The target is the HI0074 family nucleotidyltransferase substrate-binding subunit from uncultured Acidaminococcus sp.

Target sequence: MKDLDNNRLEPLKTAFHQSLTCMQAALSMPLDEDGIVCDALFHRFRLTFDLSEKLLKAILDYEGIEAASPRSAIREAWKLHLITDAEKWLDMQQKRNLTAHTYNESTAREIYRLVKEEYYSLLEELDQRME

Starting minibinder sequence: DELLDLLKELLEVFEENGDEDMARLAKKVIKAEKNDSEKMKIFIKFFKDFYSLEFYLANNDFGDYSEDFDSYSSRVISILKRIYKLLQ

Predicted complex (target, then binder):
């Protein structure tokens, strides 16, 4: 019986959900001229995405599926119907990495739009499937 | 200015631990501090929730967190609690 592995998934699901909720709260706030809200959102987005990768990997490990890279983990998660749009998930990973580096205002504005209009809903779909 | 001193202490903890993203954000908050108490409350809440989640994950032994990270997150949470009390 793998009840212990299921018990380890619940705290991770909880952390992912809580991080997503904080991300949504940041998205509901107007952007400030100093970029504080945007920077806080990107920090939360990075954490939420990283938790989603840990969650997907934990599920794949529970199913006995080996994924040697983030790209292969996304593909295997898609095969299991845990996520619906592997191409957007790969794009999200690329944009997550961009938020961890120095970026200009136009890049920040584009990533903010993508988080708000596309990436949040991808993460929310995963969160709903973990219920 | 007790609030400013606490924010500088927090920045030092971020820099000491190589947390460049959080150090950059703390610098922005310090620069914008005057008459921005609502932004400060929002910042503190986001960070308190973030580091409380990190502490929760470490306590559940997910393998990605070390004893050094537990000490780091506890230091950050302690400072954030002091700032939160000051803002009440």
């Amino acid at each position: 019986m793998k009840d212990l592995d299921n018990n380890r998934l619940e705290p991770l699901k909880t952390a992912f959900h809580q991080s997503l909720t904080c991300m949504q709260a940041a998205l509901s706030m107007p952007l400030d001229e100093d970029g504080i809200v945007c920077d806080a959102l990107f920090h939360r987005f990075r954490l939420t995405f990283d938790l989603s990768e840990k969650l997907l990997k934990a599920i794949l490990d529970y199913e006995g599926i080996e994924a040697a890279s983030p790209r292969s983990a996304i593909r295997e998660a898609w095969k299991l119907h845990l996520i619906t749009d592997a191409e957007k998930w790969l794009d999200m990973q690329q944009k997550r990495n961009l938020t961890a580096h120095t970026y200009n205002e136009s890049t920040a504005r584009e990533i903010y739009r993508l988080v708000k209009e596309e990436y949040y809903s991808l993460l929310e779909e995963l969160d709903q499937r973990m219920e | 200015d007790e609030l400013l001193d606490l924010l500088k202490e927090l920045l030092e903890v971020f820099e000491e631990n190589g947390d460049e993203d959080m150090a950059r954000l703390a610098k922005k908050v310090i620069k914008a501090e005057k008459n921005d108490s609502e932004k400060m409350k929002i910042f503190i809440k986001f960070f308190k929730d973030f580091y409380s989640l990190e502490f929760y994950l470490a306590n559940n032994d997910f393998g990605d967190y070390s004893e050094d990270f537990d000490s780091y997150s506890s230091r950050v949470i302690s400072i954030l609690k002091r700032i939160y009390k000051l803002l009440q």

All structures and outcomes here are computed predictions, and none has been tested by experiment.

## Variant 1

Problem: The starting binder is the first parent sequence, and the model cannot place it reliably on the target. What does p.Lys39Gln/p.Phe46Met do in its third helix, where neither old residue has a defined partner?

Solution: The pair is predicted to be tolerated, with little change. Removing a charge and an aromatic ring leaves the placement uncertain, and the parent sequence stays.

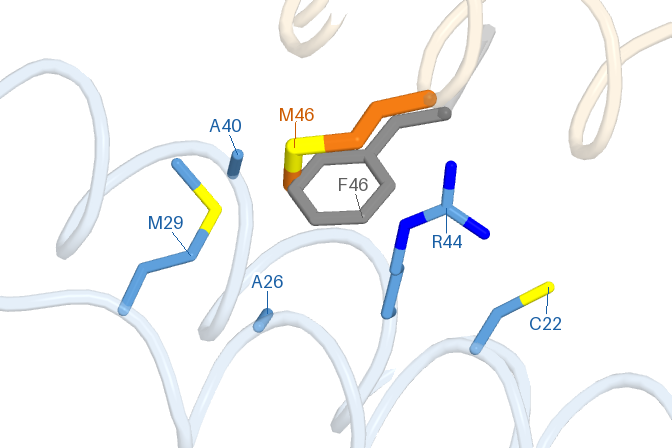
Binder edit p.Phe46Met near target Cys22, Ala40 and Arg44, with the old side chain gray, the new one orange and target residues blue. In every panel, a dashed line is a polar contact in that particular model; the text follows the consensus of the predictions, so the two can differ.

## Variant 2

Problem: Binder Phe50 and Tyr56, in helix 3, also lack established contacts. How does p.Phe50Asn/p.Tyr56Val fare?

Solution: The predicted effect is about neutral, and the edits are dropped. With the binder still unplaced, this says little about either ring's value in a formed interface.

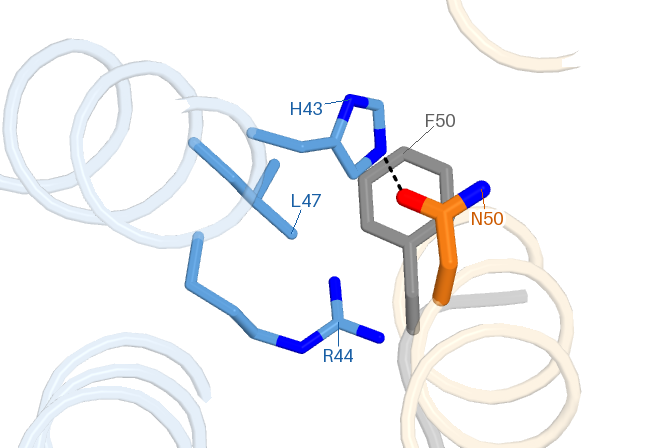
Binder edit p.Phe50Asn near target His43, Arg44 and Leu47.

## Variant 3

Problem: What follows from p.Leu25Ala/p.Ile42Ser, which shrinks binder residues in helices 2 and 3 whose partners are unknown?

Solution: This variant is predicted to be harmful and is discarded. Losing hydrophobic bulk may weaken the fold or a potential binding face, but there are no reliable contacts to check.

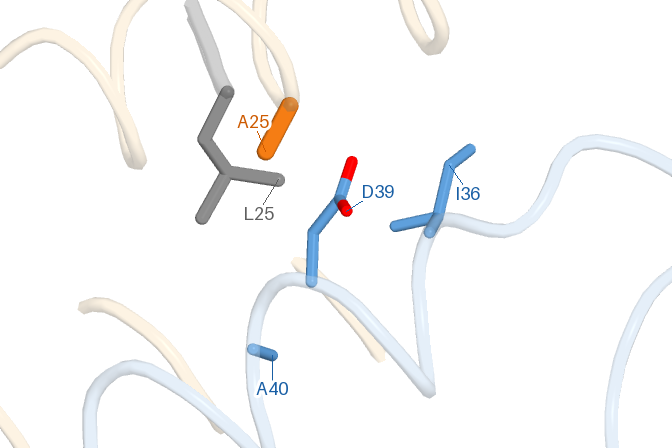
Binder edit p.Leu25Ala near target Ile36, Asp39 and Ala40.

## Variant 4

Problem: Binder Asp21 in helix 2 and Leu53 in helix 3 have no dependable contacts. What happens with the larger side chains of p.Asp21Glu/p.Leu53Tyr?

Solution: The predicted effect is negative, so the parent sequence stands. The binder's position remains too uncertain to show why.

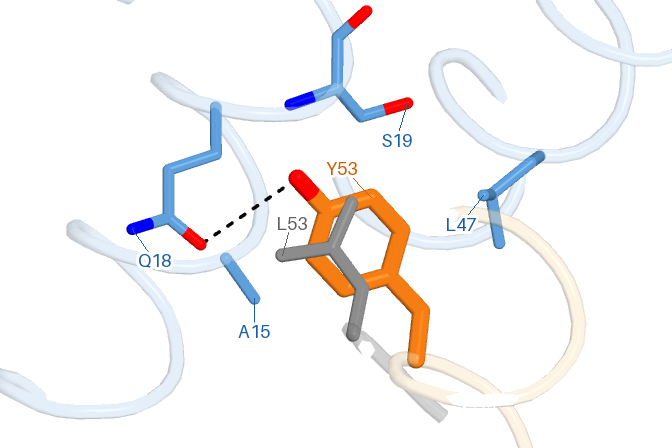
Binder edit p.Leu53Tyr near target Ala15, Gln18, Ser19 and Leu47.

## Variant 5

Problem: Binder Ile42 and Lys45 lie about a turn apart in helix 3, without defined partners. What does p.Ile42Phe/p.Lys45Met do?

Solution: It is predicted to stabilize the complex greatly and becomes the parent sequence. The binder now has a defined position, with Phe42 against target Ala26, Met29 and Ala40, while Met45 makes no consistent contact. Small alanines plausibly leave room for a broad ring to bury itself, although the two edits are not tested separately.

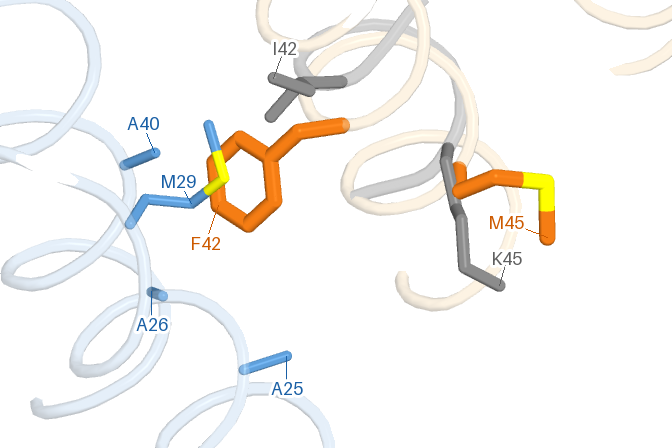
Binder edits p.Ile42Phe/p.Lys45Met with target Ala25, Ala26, Met29 and Ala40.

## Variant 6

Problem: In the binder's loops, Asn35 has no regular partner and Phe62 rests on target Arg8, Pro11 and Leu12. How does p.Asn35Val/p.Phe62Leu compare?

Solution: The pair is predicted to be advantageous, and both edits are carried forward. Leu62 meets the same target residues and Val35 stays out of contact. This patch appears not to need a ring, but the contacts do not explain the gain.

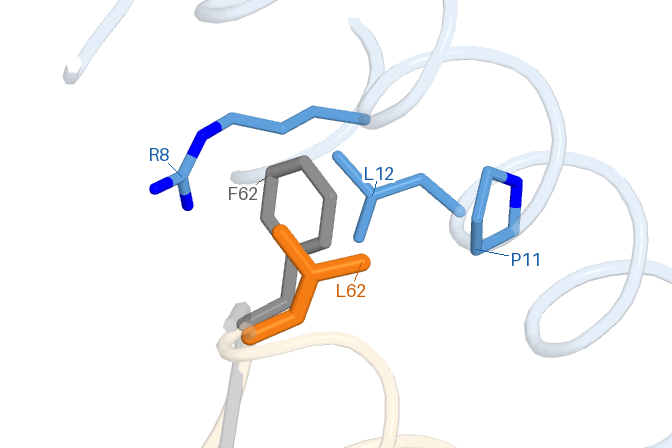
Binder edit p.Phe62Leu with target Arg8, Pro11 and Leu12.

## Variant 7

Problem: Binder Phe42 covers target Ala26, Met29 and Ala40, and binder Asp49, farther along helix 3, touches target Cys22. What is the effect of p.Phe42His/p.Asp49Ser?

Solution: It is predicted to be severely damaging and is rejected. His42 retains only target Met29, which binder Lys39 no longer touches, and Ser49 merely grazes target Cys22 and Arg44. A smaller, polar ring probably suits the nonpolar patch poorly, and serine may be too short for its site.

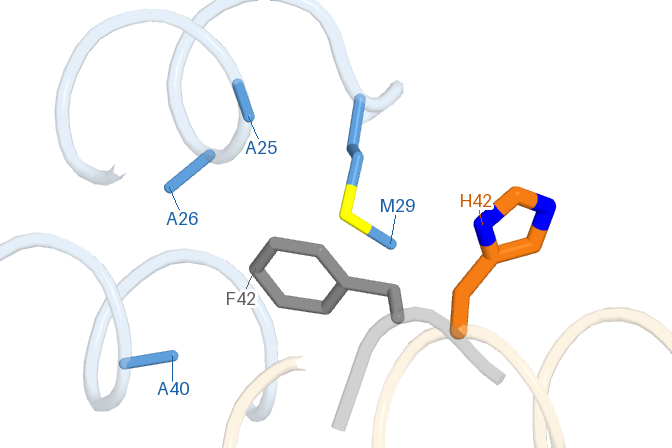
Binder edit p.Phe42His with target Ala25, Ala26, Met29 and Ala40.

## Variant 8

Problem: Binder Leu25 in helix 2 lies against target Ile36 and Ala40, while binder Asp49 meets target Cys22. What does p.Leu25Ile/p.Asp49Asn do?

Solution: The predicted effect is strongly positive, making this the parent sequence. Ile25 now touches target Asp39. Asn49 keeps Cys22 and adds hydrogen bonds to target Arg44 and the backbone of target Gln18, though binder Leu53 leaves target Leu47.

An amide both donates and accepts hydrogen bonds, whereas aspartate normally only accepts and serine has less reach. That could explain the gain, but Ile25 may contribute too.

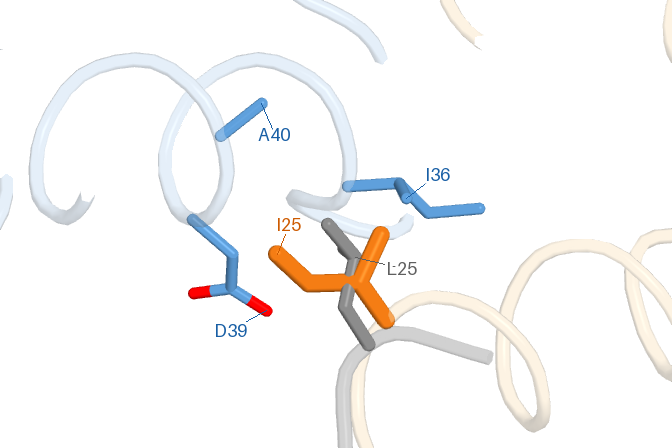
Binder edit p.Leu25Ile with target Ile36, Asp39 and Ala40.

## Variant 9

Problem: Binder Phe46 sits among target Cys22, Ala40, His43 and Arg44, its backbone hydrogen bonded to Arg44. Binder Tyr56 leans on target Pro11 and Thr14. How does p.Phe46His/p.Tyr56Ser fare?

Solution: These edits are predicted to destabilize the complex markedly and are not kept. His46 gains a hydrogen bond to target His43 but loses Cys22, and Ser56 has no lasting contact. Binder Asn49 loses its bond to target Arg44, and binder Leu53 leaves target Gln18 and Ser19. The new polar contact and some added packing elsewhere apparently cannot make up for these losses.

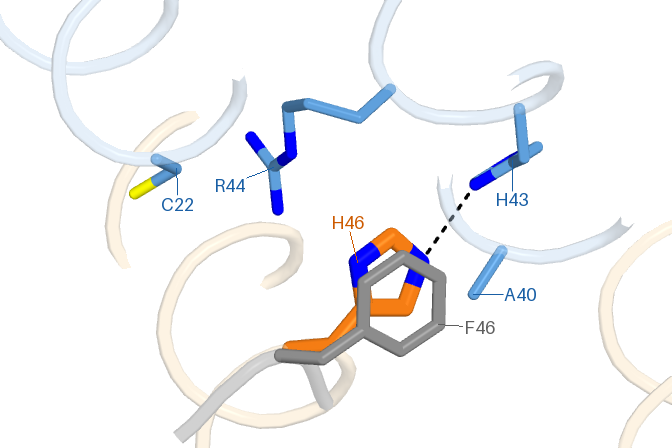
Binder edit p.Phe46His with target Cys22, Ala40, His43 and Arg44.

## Variant 10

Problem: In helix 3, binder Phe43 contacts target Ile36 and Val37, and binder Phe50 contacts target His43 and Leu47. What comes of enlarging both rings through p.Phe43Tyr/p.Phe50Trp?

Solution: The variant is predicted to be very harmful and is dropped. Tyr43 hydrogen bonds to target Asp32 but gives up Val37, while Trp50 gives up Leu47. Binder Asn49 again loses its bond to target Arg44. The larger rings may displace the helix, trading away nonpolar contacts that suit phenylalanine.

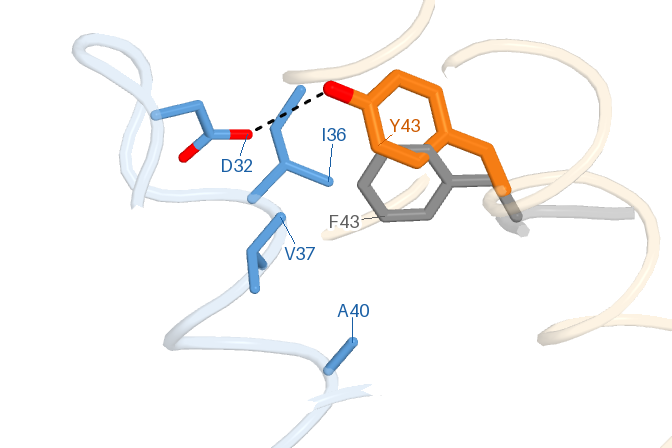
Binder edit p.Phe43Tyr with target Asp32, Ile36, Val37 and Ala40.

## Variant 11

Problem: Binder Phe46 touches target Cys22, Ala40, His43 and Arg44, and binder Tyr56 touches target Pro11 and Thr14. What if a hydroxyl is added to one and taken from the other, in p.Phe46Tyr/p.Tyr56Phe?

Solution: The predicted effect is strongly negative, and the parent sequence is retained. Tyr46 hydrogen bonds to target His43 and the backbone of Ala40 but, like histidine before it, loses Cys22. Phe56 keeps its neighbors and adds target Ala15, while binder Leu53 loses target Gln18. Position 46 may seat best without polar ring groups, though both comparisons also alter position 56.

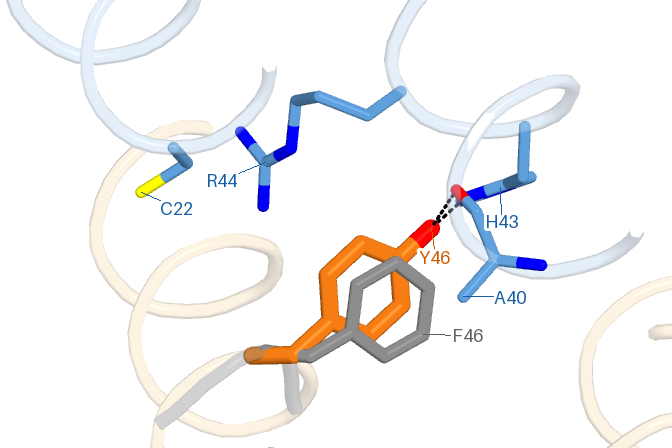
Binder edit p.Phe46Tyr with target Cys22, Ala40, His43 and Arg44.

## Variant 12

Problem: Binder Met45 now touches target Cys22, and binder Leu53 lies along target Ala15, Gln18 and Ser19. What does p.Met45Gln/p.Leu53Arg do to this stretch of helix 3?

Solution: It is predicted to be highly damaging and is discarded. Neither new residue holds a contact, and between them binder Asn49 loses target Cys22 and Arg44. Contacts gained by binder Glu54, Phe55 and Ala58 suggest a shifted binder. Polar or charged side chains are probably costly to bury here.

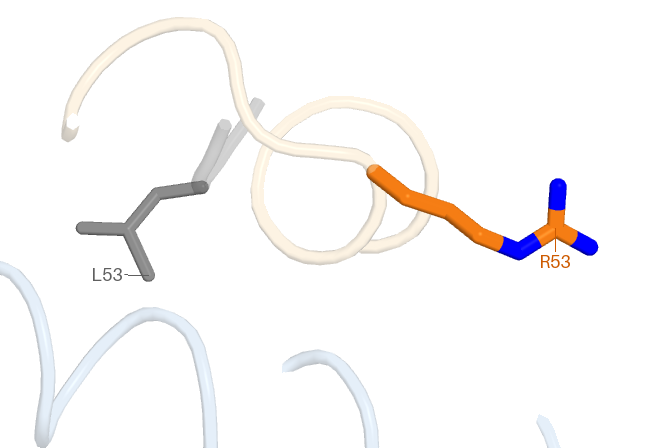
Binder edit p.Leu53Arg, with the old binder overlaid on the new pose and no target residue near enough to draw.

## Variant 13

Problem: Binder Leu53 meets target Ala15, Gln18 and Ser19, while binder Glu54 just brushes target Leu47. How does p.Leu53Ile/p.Glu54Met compare?

Solution: This pair is predicted to be helpful and enters the parent sequence. Ile53 keeps Gln18 and Ser19 but not Ala15, and Met54 still only skims Leu47. A better shape at 53 or the removal of a charge near leucine might help, but the contacts offer no clear explanation.

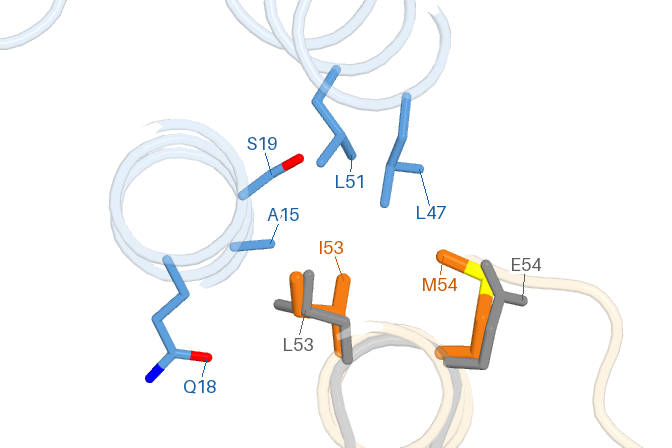
Binder edits p.Leu53Ile/p.Glu54Met with target Ala15, Gln18, Ser19 and Leu47.

## Variant 14

Problem: Binder Asn60, late in helix 3, touches target Pro11, and binder Arg75 in helix 4 has no regular partner. What does p.Asn60His/p.Arg75Gln do?

Solution: The edits are predicted to be harmless, but bring no clear gain and are left behind. His60 keeps Pro11 and Gln75 stays off the target, suggesting some freedom at both sites.

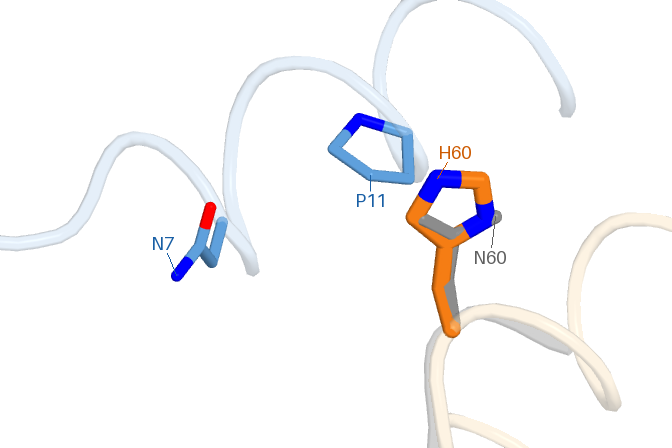
Binder edit p.Asn60His with target Asn7 and Pro11.

## Variant 15

Problem: Binder Ile53 rests against target Gln18 and Ser19, and binder Tyr56 against target Pro11 and Thr14. What follows from p.Ile53Asn/p.Tyr56His?

Solution: The variant is predicted to destabilize the complex severely and is rejected. Asn53 only grazes Gln18, and His56 loses its hold. Binder Met54 takes over Gln18 and Ser19, while binder Asn49 loses target Cys22 and its bond to Gln18. The helix seems to shift, perhaps because these more polar residues cannot supply the same packing.

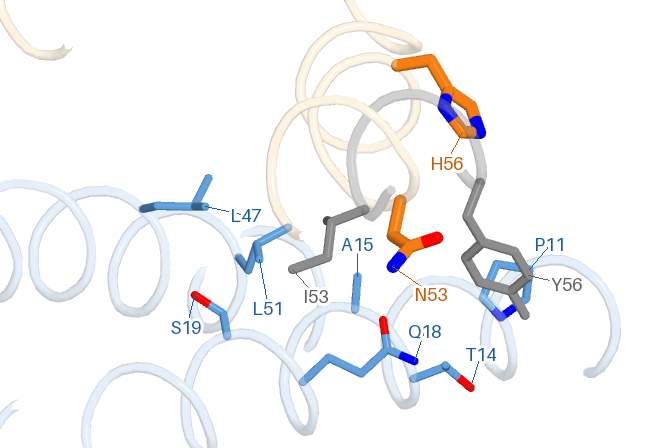
Binder edits p.Ile53Asn/p.Tyr56His with target Pro11, Thr14, Gln18 and Ser19.

## Variant 16

Problem: Binder Leu4 in helix 1 and Gly63 in a loop make no sustained target contact. How does p.Leu4Met/p.Gly63Ala fare?

Solution: The predicted effect is essentially neutral, and the parent sequence is unchanged. Neither replacement engages the target, as expected of modest edits outside the interface.

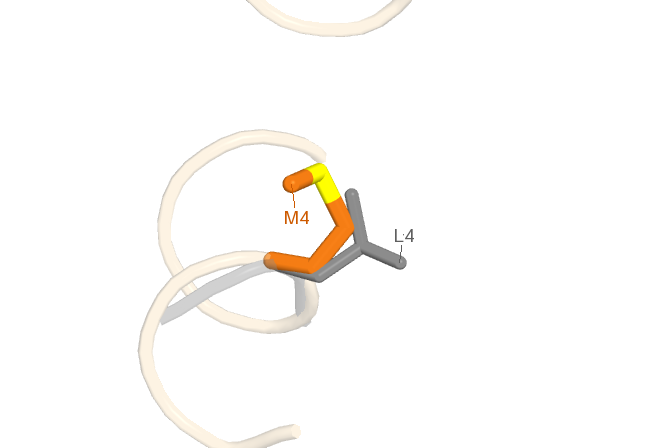
Binder edit p.Leu4Met, with no target residue near enough to draw.

## Variant 17

Problem: In helix 3, binder Glu38 lightly touches target Met29, and binder Asn60 meets target Pro11. What does p.Glu38Pro/p.Asn60His do?

Solution: It is predicted to be tolerated without clear benefit and is not adopted. Pro38 loses the faint contact and His60 retains Pro11. Proline often disrupts helices, but position 38 is near this helix's start, where it is more easily accommodated.

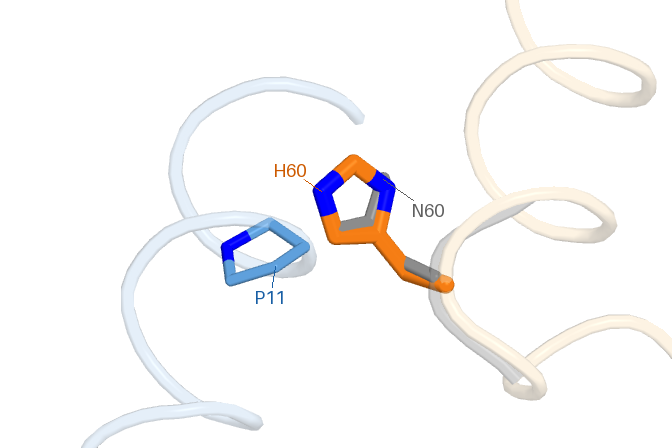
Binder edit p.Asn60His with target Pro11.

## Variant 18

Problem: Binder loop residues Asp61 and Gly63 flank Leu62 without steadily touching the target. What is the effect of p.Asp61Gly/p.Gly63Ala?

Solution: The pair is predicted to be harmless, leaving the parent sequence in place. Neither new residue finds a partner, so the loop's direct contribution probably comes from Leu62.

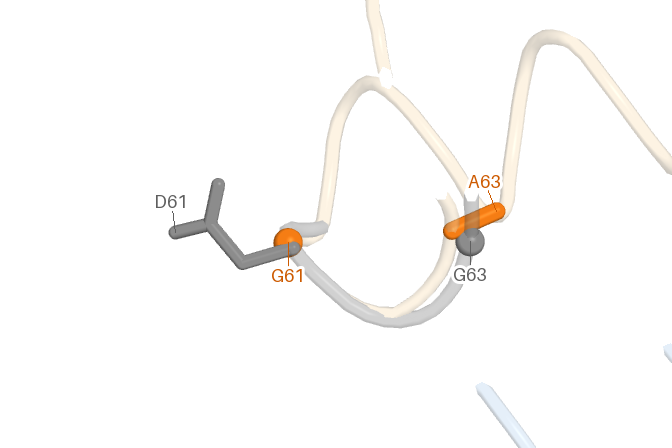
Binder edits p.Asp61Gly/p.Gly63Ala, with no target residue near enough to draw.

## Variant 19

Problem: Binder Met22 in helix 2 contacts target His43, and binder Asn60 contacts target Pro11. How does p.Met22Ile/p.Asn60His compare?

Solution: Little change is predicted, and the edits are not kept. Both positions retain their partners. Binder Ile25 replaces Asp21 against target His43, and binder Ile53 replaces Phe50 against target Leu47, exchanges that may roughly cancel.

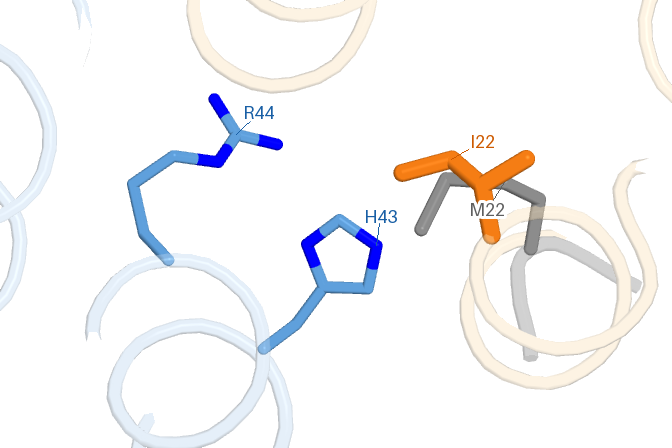
Binder edit p.Met22Ile with target His43 and Arg44.

## What the predictions favor

The best design overall is variant 13, which combines the edits of variants 5, 6, 8 and 13. It has a confidently modelled interface and is predicted to be far more advantageous than the start.

Final binder sequence: DELLDLLKELLEVFEENGDEDMARIAKKVIKAEKVDSEKMKFFIMFFKNFYSIMFYLANNDLGDYSEDFDSYSSRVISILKRIYKLLQ

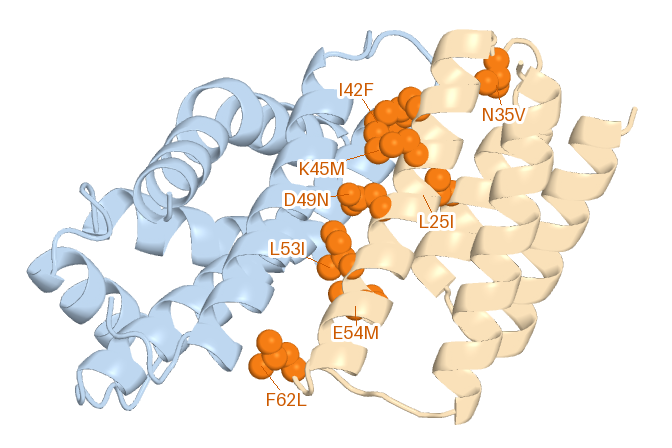
The final complex, with the target pale blue, the binder pale orange and side chains that differ from the start as orange spheres.

The predictions favor a largely hydrophobic face on binder helix 3, though paired edits leave individual credit uncertain. Phenylalanine suits position 42 over target Ala25, Ala26, Met29 and Ala40, and position 46 among target Cys22, Ala40, His43 and Arg44. It also suits position 43 against target Ile36 and Val37, and position 50 against target His43 and Leu47. In their midst, binder Asn49 supplies an amide that links target Arg44 and the Gln18 backbone.

Nonpolar side chains are favored at binder positions 45, on target Cys22, and 53, on target Gln18 and Ser19. Binder Tyr56, Leu57 and Leu62 extend the contact over target Arg8, Pro11, Leu12, Thr14 and Ala15. Helix 2 adds packing through Met22 and Ile25, and modelled salt bridges join binder Asp21 to target Arg46, binder Arg24 and Lys28 to target Asp39, and binder Lys39 to target Asp34.

The predictions argue against polar or enlarged replacements for the phenylalanines, polar or charged residues at 45 and 53, and serine or histidine at 56. Above all, they disfavor gaining a hydrogen bond at the expense of the hydrophobic packing along helix 3.